# Mutating a nanobody against a cyanobacterial DUF29 protein

The starting design was a nanobody (VHH) that lay against a mostly helical surface of a DUF29 domain-containing protein from Cyanophyceae.

Target sequence: MGREKKNAVVSLLEQIIRHLLLLQYWTGEVEYNRVHPEEEIYSFRVQLRRKITTNLRNYLDSEFDSIYQDALGFVKIKTQNIVYFPPECPYTLEQLLDIDWFPV

Starting nanobody: QLQLQESGPGLVKPSETLSLTCTVSGGSVSSSGSHWGWIRQPPGKGLEWIGHINSKGSTSYEPSLENRVTISVDTSKNQFSLKLSSVTAADTAVYYCARYDSKKDEFHRGQGTLVTVSS

Backbone model:
Amino acid sequence: MGREKKNAVVSLLEQIIRHLLLLQYWTGEVEYNRVHPEEEIYSFRVQLRRKITTNLRNYLDSEFDSIYQDALGFVKIKTQNIVYFPPECPYTLEQLLDIDWFPV
Amino acid sequence: QLQLQESGPGLVKPSETLSLTCTVSGGSVSSSGSHWGWIRQPPGKGLEWIGHINSKGSTSYEPSLENRVTISVDTSKNQFSLKLSSVTAADTAVYYCARYDSKKDEFHRGQGTLVTVSS
């Protein structure tokens, strides 16, 4: 299995997690955009599902915590550590891969 | 322990390139699990994320700035840097470098440096 394929699916999953965290937890007046986060999440999910195989899914499962920690790093910097985000991923891989799923 | 210090010119002319360096002490810029970012606060406005670079060298930039911004790391000097090209008065801001260590859940931000874009 190629390193390039592993890096691609990791990057896409991280992007999905980043956007969902911002959508769910960064609420308030700076969050007046409506469509772009969902549209971006949709695009990343489509790209990820087109690339994913059983072996790559198993790889994502094995690296899940590390991928979440990278997404957490991004959102902490982006929000200046003033927004709470869960220390462990609040989403499952099944939820992240589900094109129609969003947190309530 | 870990400290971040911004350095660079405080005055930049319109159309030129803004160039800042963040010197890291008490830790390594190559540390795994770390994200190294640049943020700015224009006068009277909120904080704006510019971009970051992770420990693997992957960069992510604010879309509206993407064509003008470069973030890079110099491991030999334990520094990371910001270059923002073609500046205008809208780029006047206090610029901060920042780090998040996901393994320790630690956040650090520099004290900030004012960059004024003016003739």

The nanobody's framework residues I39, L47 and W49, together with H52 of CDR2, covered a patch formed by target F74, I77, K78 and Q80. H35 of CDR1 rested on target D70 and G73, and S60 of CDR2 hydrogen-bonded to target R18. CDR3 ran from target Q69 to N81, making contact through Y100, S102, D105 and F107.

All structures and effects described here were computed, with each predicted complex judged at its interface, and none was measured. Numbering is sequential along each chain and follows no antibody scheme. Residues belong to the nanobody unless marked as the target's.

1. The mutation F107N replaced a CDR3 ring that rested against target I77, Q80 and N81. It was predicted to diminish binding sharply, and the starting design was kept. The mutant could not be placed reliably on the target, probably because a small amide cannot replace the ring's broad nonpolar surface.

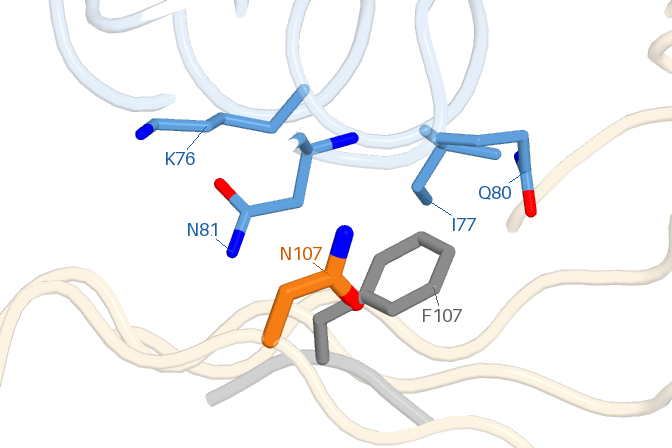
F107N beside target K76, I77, Q80 and N81, with the old side chain in gray, the new one in orange and target residues in blue. The close-ups each come from a single predicted structure, whose polar contacts are dashed; the text goes by what most predictions agree on, which may be fewer bonds.

2. W36S changed a CDR1 residue that grazed target I77, while S58N in CDR2 and D101N in CDR3 changed residues with no lasting target contact. The combination was predicted to be beneficial and became the best design so far. S36 still only grazed target I77, and neither asparagine found a steady partner, so the contacts did not explain the gain.

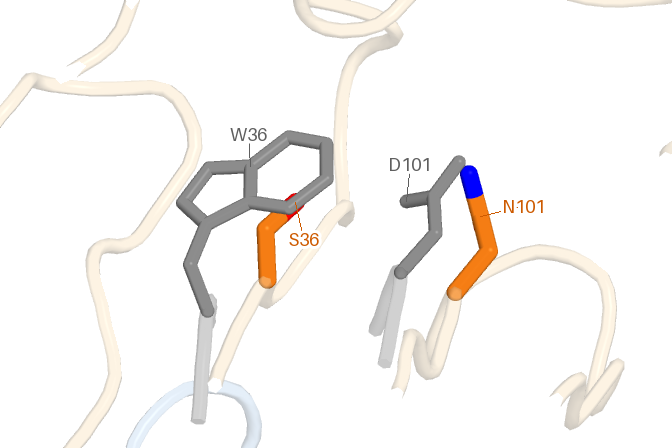
W36S and D101N, with no target residue near enough to be drawn.

3. S102R lengthened a CDR3 residue that lay against target Q69 and hydrogen-bonded to it. The mutation was predicted to be deleterious and was dropped. Arginine kept both interactions and also reached target L72, so the cost may have come from accommodating its long, charged side chain.

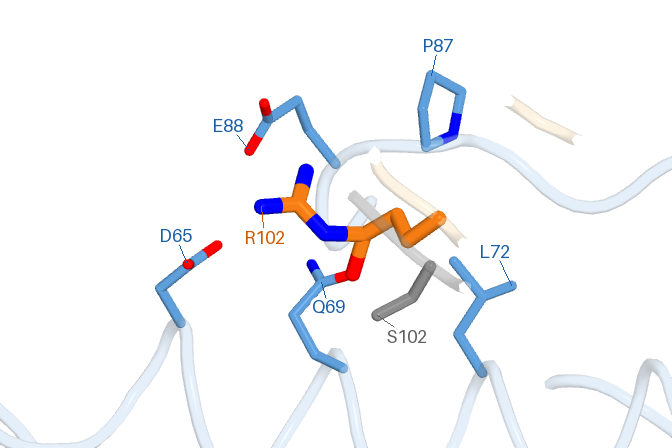
S102R with target D65, Q69, L72, P87 and E88.

4. N54Y, Y100R and D105S were made together. In the best design so far, N54 of CDR2 hydrogen-bonded to target D70, Y100 covered target L72, G73 and K76, and D105 formed a salt bridge with that lysine. The mutant was predicted to diminish binding greatly and was discarded. No dependable complex emerged, and any of the three mutations could have contributed.

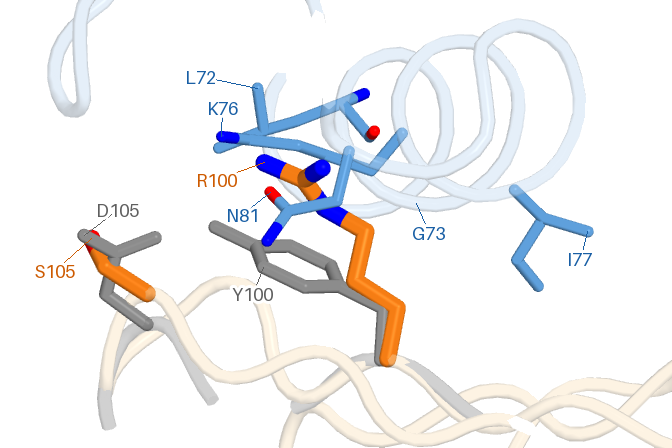
Y100R and D105S laid onto the earlier design's pose, with target L72, G73, K76, I77 and N81.

5. Y100R alone replaced the tyrosine covering target L72, G73 and K76. It was predicted to be strongly deleterious and was not kept. This single mutation was enough to leave the nanobody's placement uncertain, plausibly because it exchanged an aromatic surface for a positive charge near target K76.

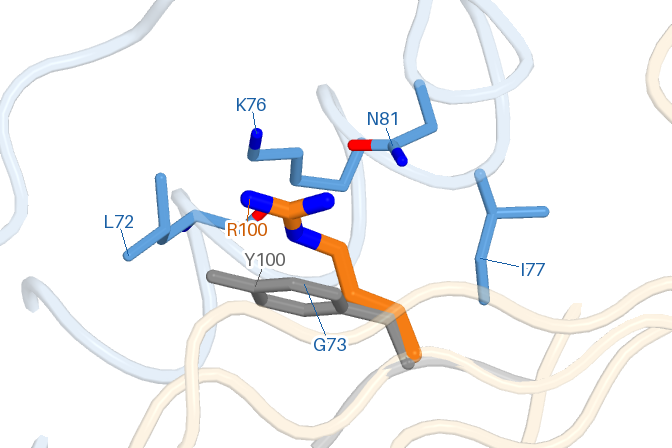
Y100R laid onto the earlier design's pose, with target L72, G73, K76, I77 and N81.

6. F107E put an acid in place of the ring, which now touched target Q80 and N81. Predicted binding fell steeply, and phenylalanine stayed. The mutant had no convincing bound arrangement, suggesting, as asparagine had, that this site favored a nonpolar side chain.

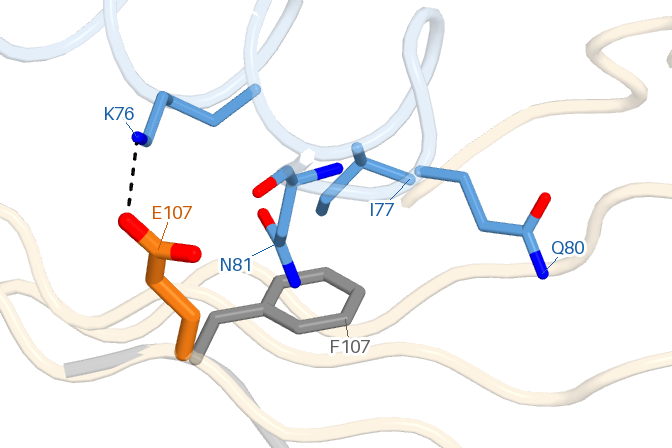
F107E near target K76, I77, Q80 and N81.

7. N58K altered a residue without a steady partner, and S102V replaced the serine hydrogen-bonded to target Q69. The pair was predicted to boost binding and was carried forward. K58 formed salt bridges with target E14 and D70, while V102 lay against target Q69 and L72. These gains apparently outweighed the loss of the serine's hydrogen bond, another between K56 and target S66, and a contact between H52 and target I77. Neither mutation was tested alone.

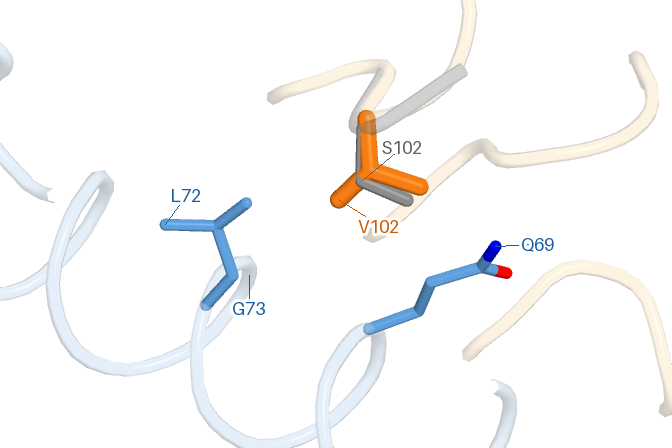
S102V with target Q69, L72 and G73.

8. N54Y was paired with D105L, changing the hydrogen-bond partner of target D70 and an aspartate that now only brushed target K76. The pair was predicted to be highly deleterious and was set aside. The complex could not be modelled with confidence. Since D105 made little contact, the bulky tyrosine was the likelier cause, though this was not isolated.

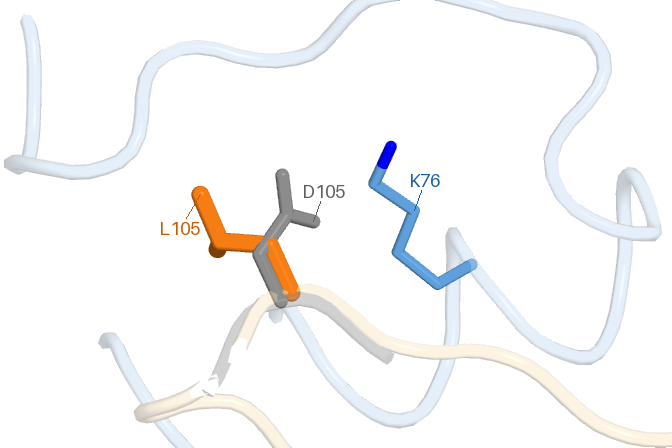
D105L laid onto the earlier design's pose, with target K76.

9. H35L replaced a histidine that rested on target D70 and G73 and hydrogen-bonded to the aspartate. It was predicted to diminish binding and was not adopted. Leucine retained only the contact with target G73. Its sizeable, wholly nonpolar side chain may have been a poor neighbor for the acidic target D70.

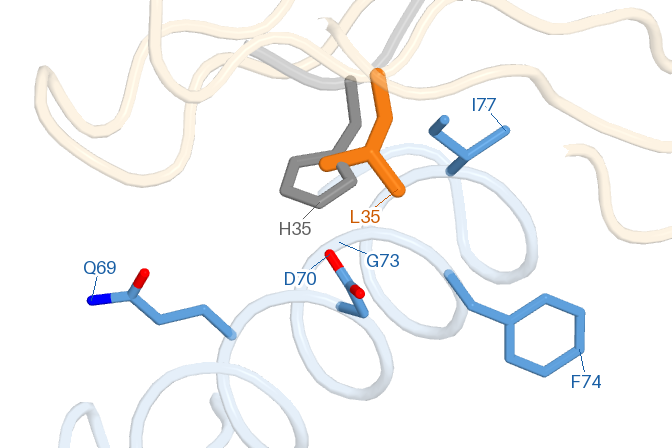
H35L with target Q69, D70, G73, F74 and I77.

10. V102L enlarged the residue touching target Q69 and L72, and F107H changed the ring touching target Q80 and N81. Together they were predicted to diminish binding severely, and neither was kept. No reliable pose was found. Histidine's polarity fitted the earlier pattern at position 107, but crowding by leucine could also have mattered.

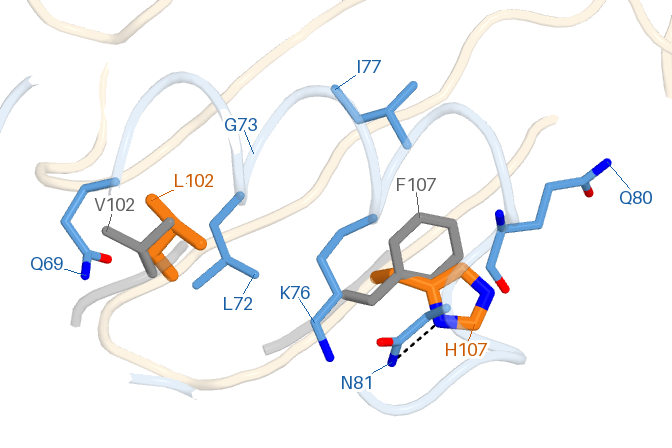
V102L and F107H with target Q69, L72, G73, K76, I77, Q80 and N81.

11. N54Y, K58R and V102K changed, respectively, the residues that hydrogen-bonded to target D70, bridged target E14 and D70, and touched target Q69 and L72. The set was predicted to be strongly deleterious and was rejected. Its placement was too uncertain to reveal contacts. Arginine preserved the charge at position 58, so suspicion fell more on the bulk at 54 or the new charge at 102.

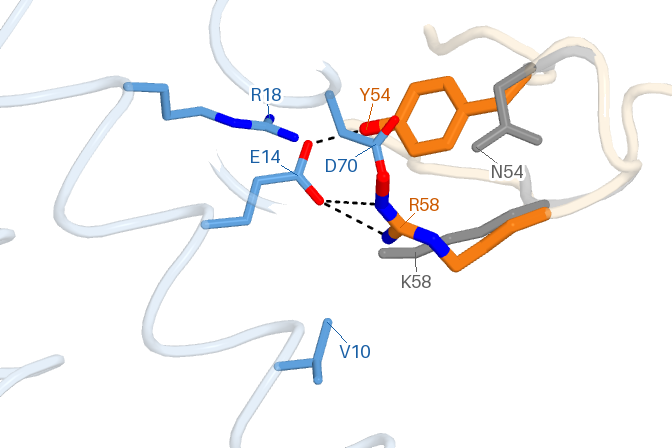
K58R and N54Y with target V10, E14, R18 and D70.

12. N54D, A98L and D105E were combined. N54 had hydrogen-bonded to target D70, while A98 and D105 of CDR3 had skimmed target I77 and K76, respectively. Predicted binding dropped sharply, leaving the best design so far unchanged. L98 made fuller contact with target I77, but E105 only grazed target P87, and Y100 lost contact with target L72. D54 sat close to target D70, making repulsion between the two acids a likely contributor.

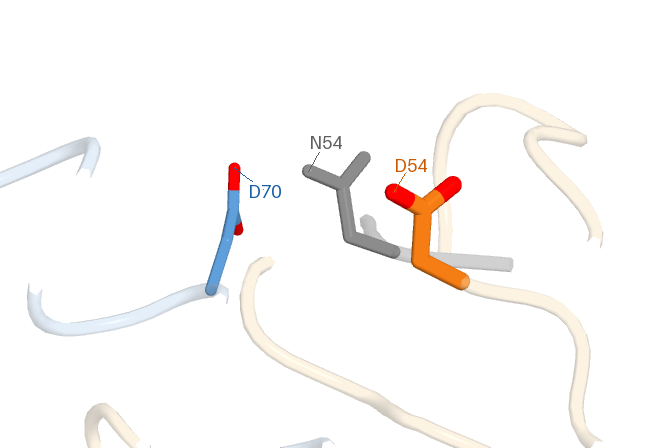
N54D beside target D70.

13. N54Y, Y100K and K103H replaced a partner of target D70, the ring over target L72 and K76, and a CDR3 lysine that brushed target Q69. The mutant was predicted to diminish binding greatly and was dropped. It gave no trustworthy complex. Lysine at 100 may have acted as arginine had, although every mutant containing N54Y had also fared badly.

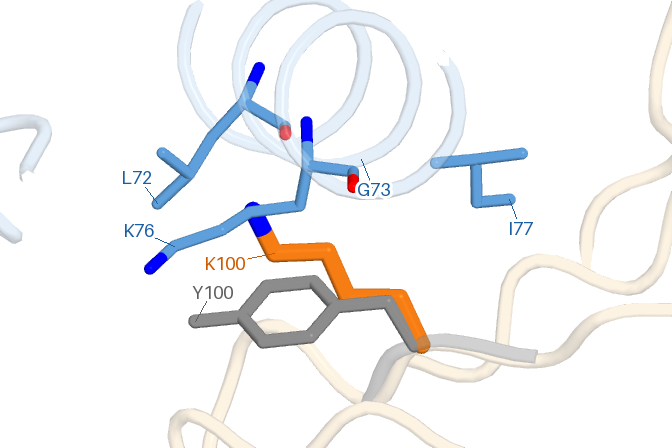
Y100K laid onto the earlier design's pose, with target L72, G73, K76 and I77.

14. K58G replaced the lysine bridging target E14 and D70, and D105T changed the aspartate at the edge of target K76. The pair was predicted to be deleterious and was not retained. Neither new residue held a target contact, and W49 lost touch with target I77. The missing salt bridges offered the simplest explanation, though D105T could have contributed.

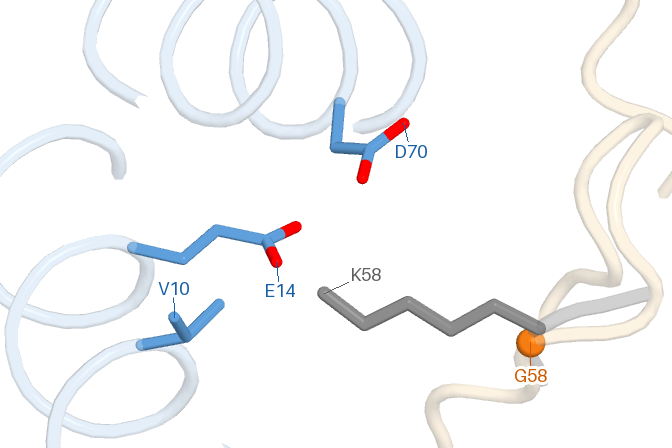
K58G with target V10, E14 and D70.

15. F107N was made in the best design so far, where the ring lay against target Q80 and N81. It was predicted to be highly deleterious and was discarded. As in the first mutant, the pose was unresolved, suggesting that gains elsewhere had not made the ring dispensable.

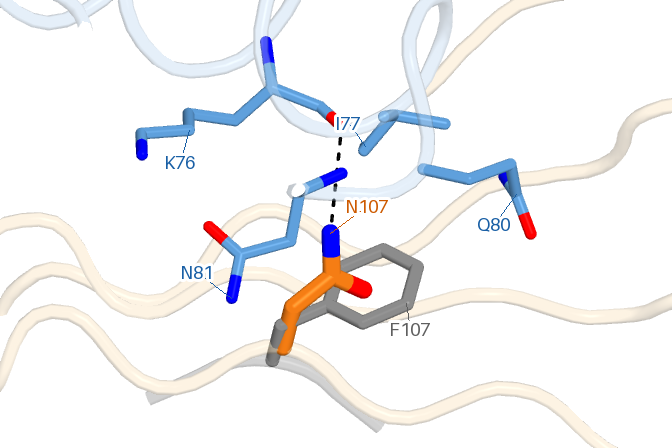
F107N with target K76, I77, Q80 and N81.

16. Y100S shortened the side chain spanning target L72 and K76. It was predicted to diminish binding, so tyrosine stayed. Serine still touched target K76 but no longer reached target L72. The penalty was milder than with arginine, perhaps because serine gave up surface without adding charge.

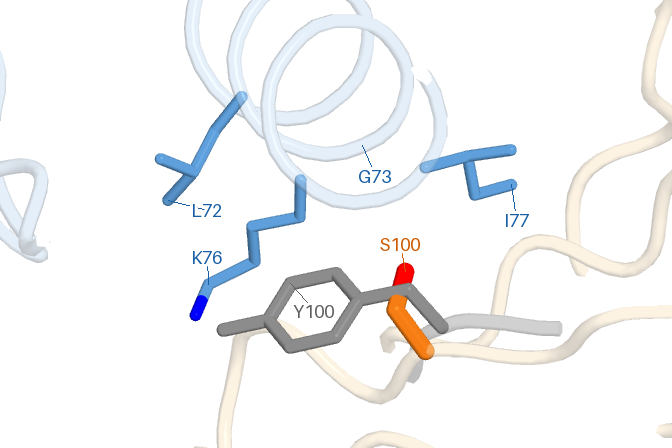
Y100S with target L72, G73, K76 and I77.

17. H35T replaced the histidine that hydrogen-bonded to target D70 and rested on it and target G73. The mutation was predicted to boost binding and was carried forward. Like leucine, threonine kept only the contact with target G73, so the histidine's hydrogen bond appeared dispensable. Elsewhere, K56 regained its hydrogen bond to target S66, and W49 lost contact with target I77. A smaller, polar residue may have let the neighboring loops settle more favorably.

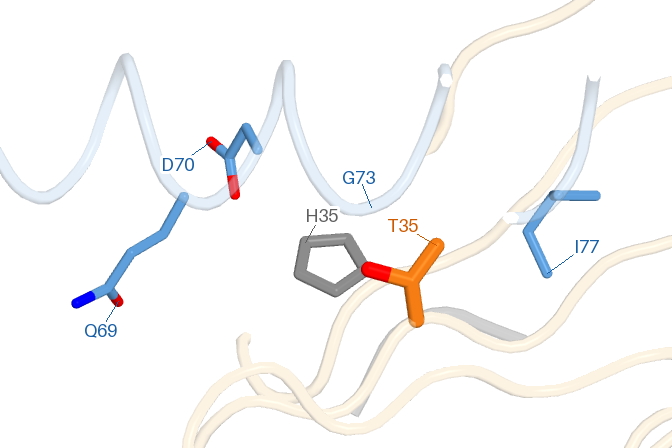
H35T with target Q69, D70, G73 and I77.

18. Y100D substituted an acid for the ring over target L72 and K76. It was predicted to diminish binding sharply and was rejected. No credible pose remained. Although aspartate could in principle pair with target K76, the site seemed to favor a broad, uncharged surface over a charge of either sign.

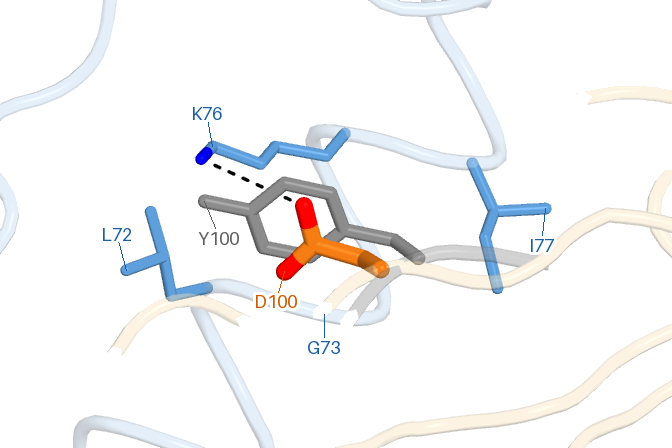
Y100D with target L72, G73, K76 and I77.

19. A98R replaced an alanine that now sat against target I77. It was predicted to be strongly deleterious, and alanine was retained. The mutant could not be positioned with confidence, probably because a long, charged side chain fitted poorly against the nonpolar isoleucine.

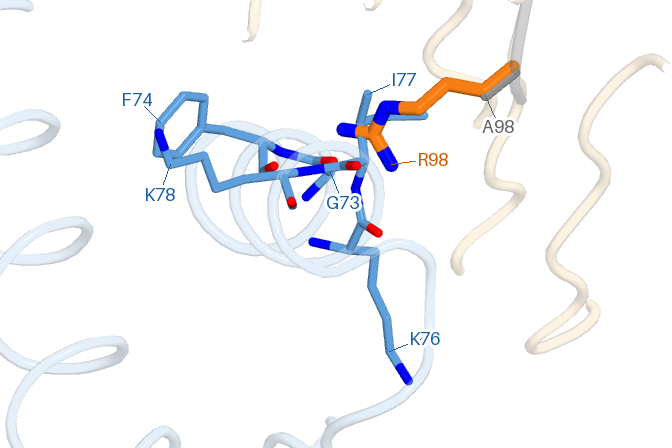
A98R laid onto the earlier design's pose, with target G73, F74, K76, I77 and K78.

The best design overall was mutant 17, which differed from the start by H35T, W36S, S58K, D101N and S102V. Together these mutations were predicted to boost binding greatly, and the interface was modelled with confidence.

Final nanobody: QLQLQESGPGLVKPSETLSLTCTVSGGSVSSSGSTSGWIRQPPGKGLEWIGHINSKGKTSYEPSLENRVTISVDTSKNQFSLKLSSVTAADTAVYYCARYNVKKDEFHRGQGTLVTVSS

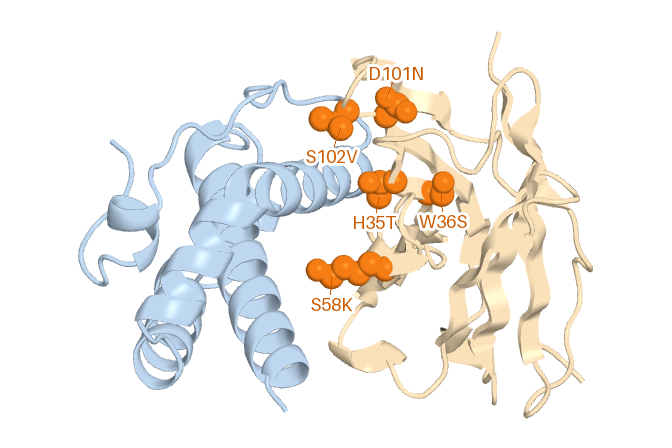
The whole final complex, with the target in pale blue, the nanobody in pale orange and side chains that differ from the start as orange spheres.

The predictions favored a binder that covered the target from Q69 to N81 with aromatic and nonpolar side chains. The best-supported were tyrosine at 100, over target L72 and K76, and phenylalanine at 107, against target I77, Q80 and N81. Compact residues suited the sites around them: threonine at 35 on target G73, alanine at 98 on target I77, and valine at 102 on target Q69 and L72. W49 and H52 covered target F74, while I39, L47 and a hydrogen bond from R109 engaged target Q80, although none of these was varied.

In CDR2, the predictions favored polar and positive partners for the target's acids: asparagine at 54 for target D70, and lysine at 58 for target E14 and D70. Both preferences were inferred from combined mutations. K56 and S60 added hydrogen bonds to target S66 and R18, respectively.

The predictions disfavored polar replacements at 107, charged or small residues at 100, arginine at 98 or 102, and leucine at 35. With less certainty, they also argued against tyrosine or aspartate at 54 and against removing the lysine at 58.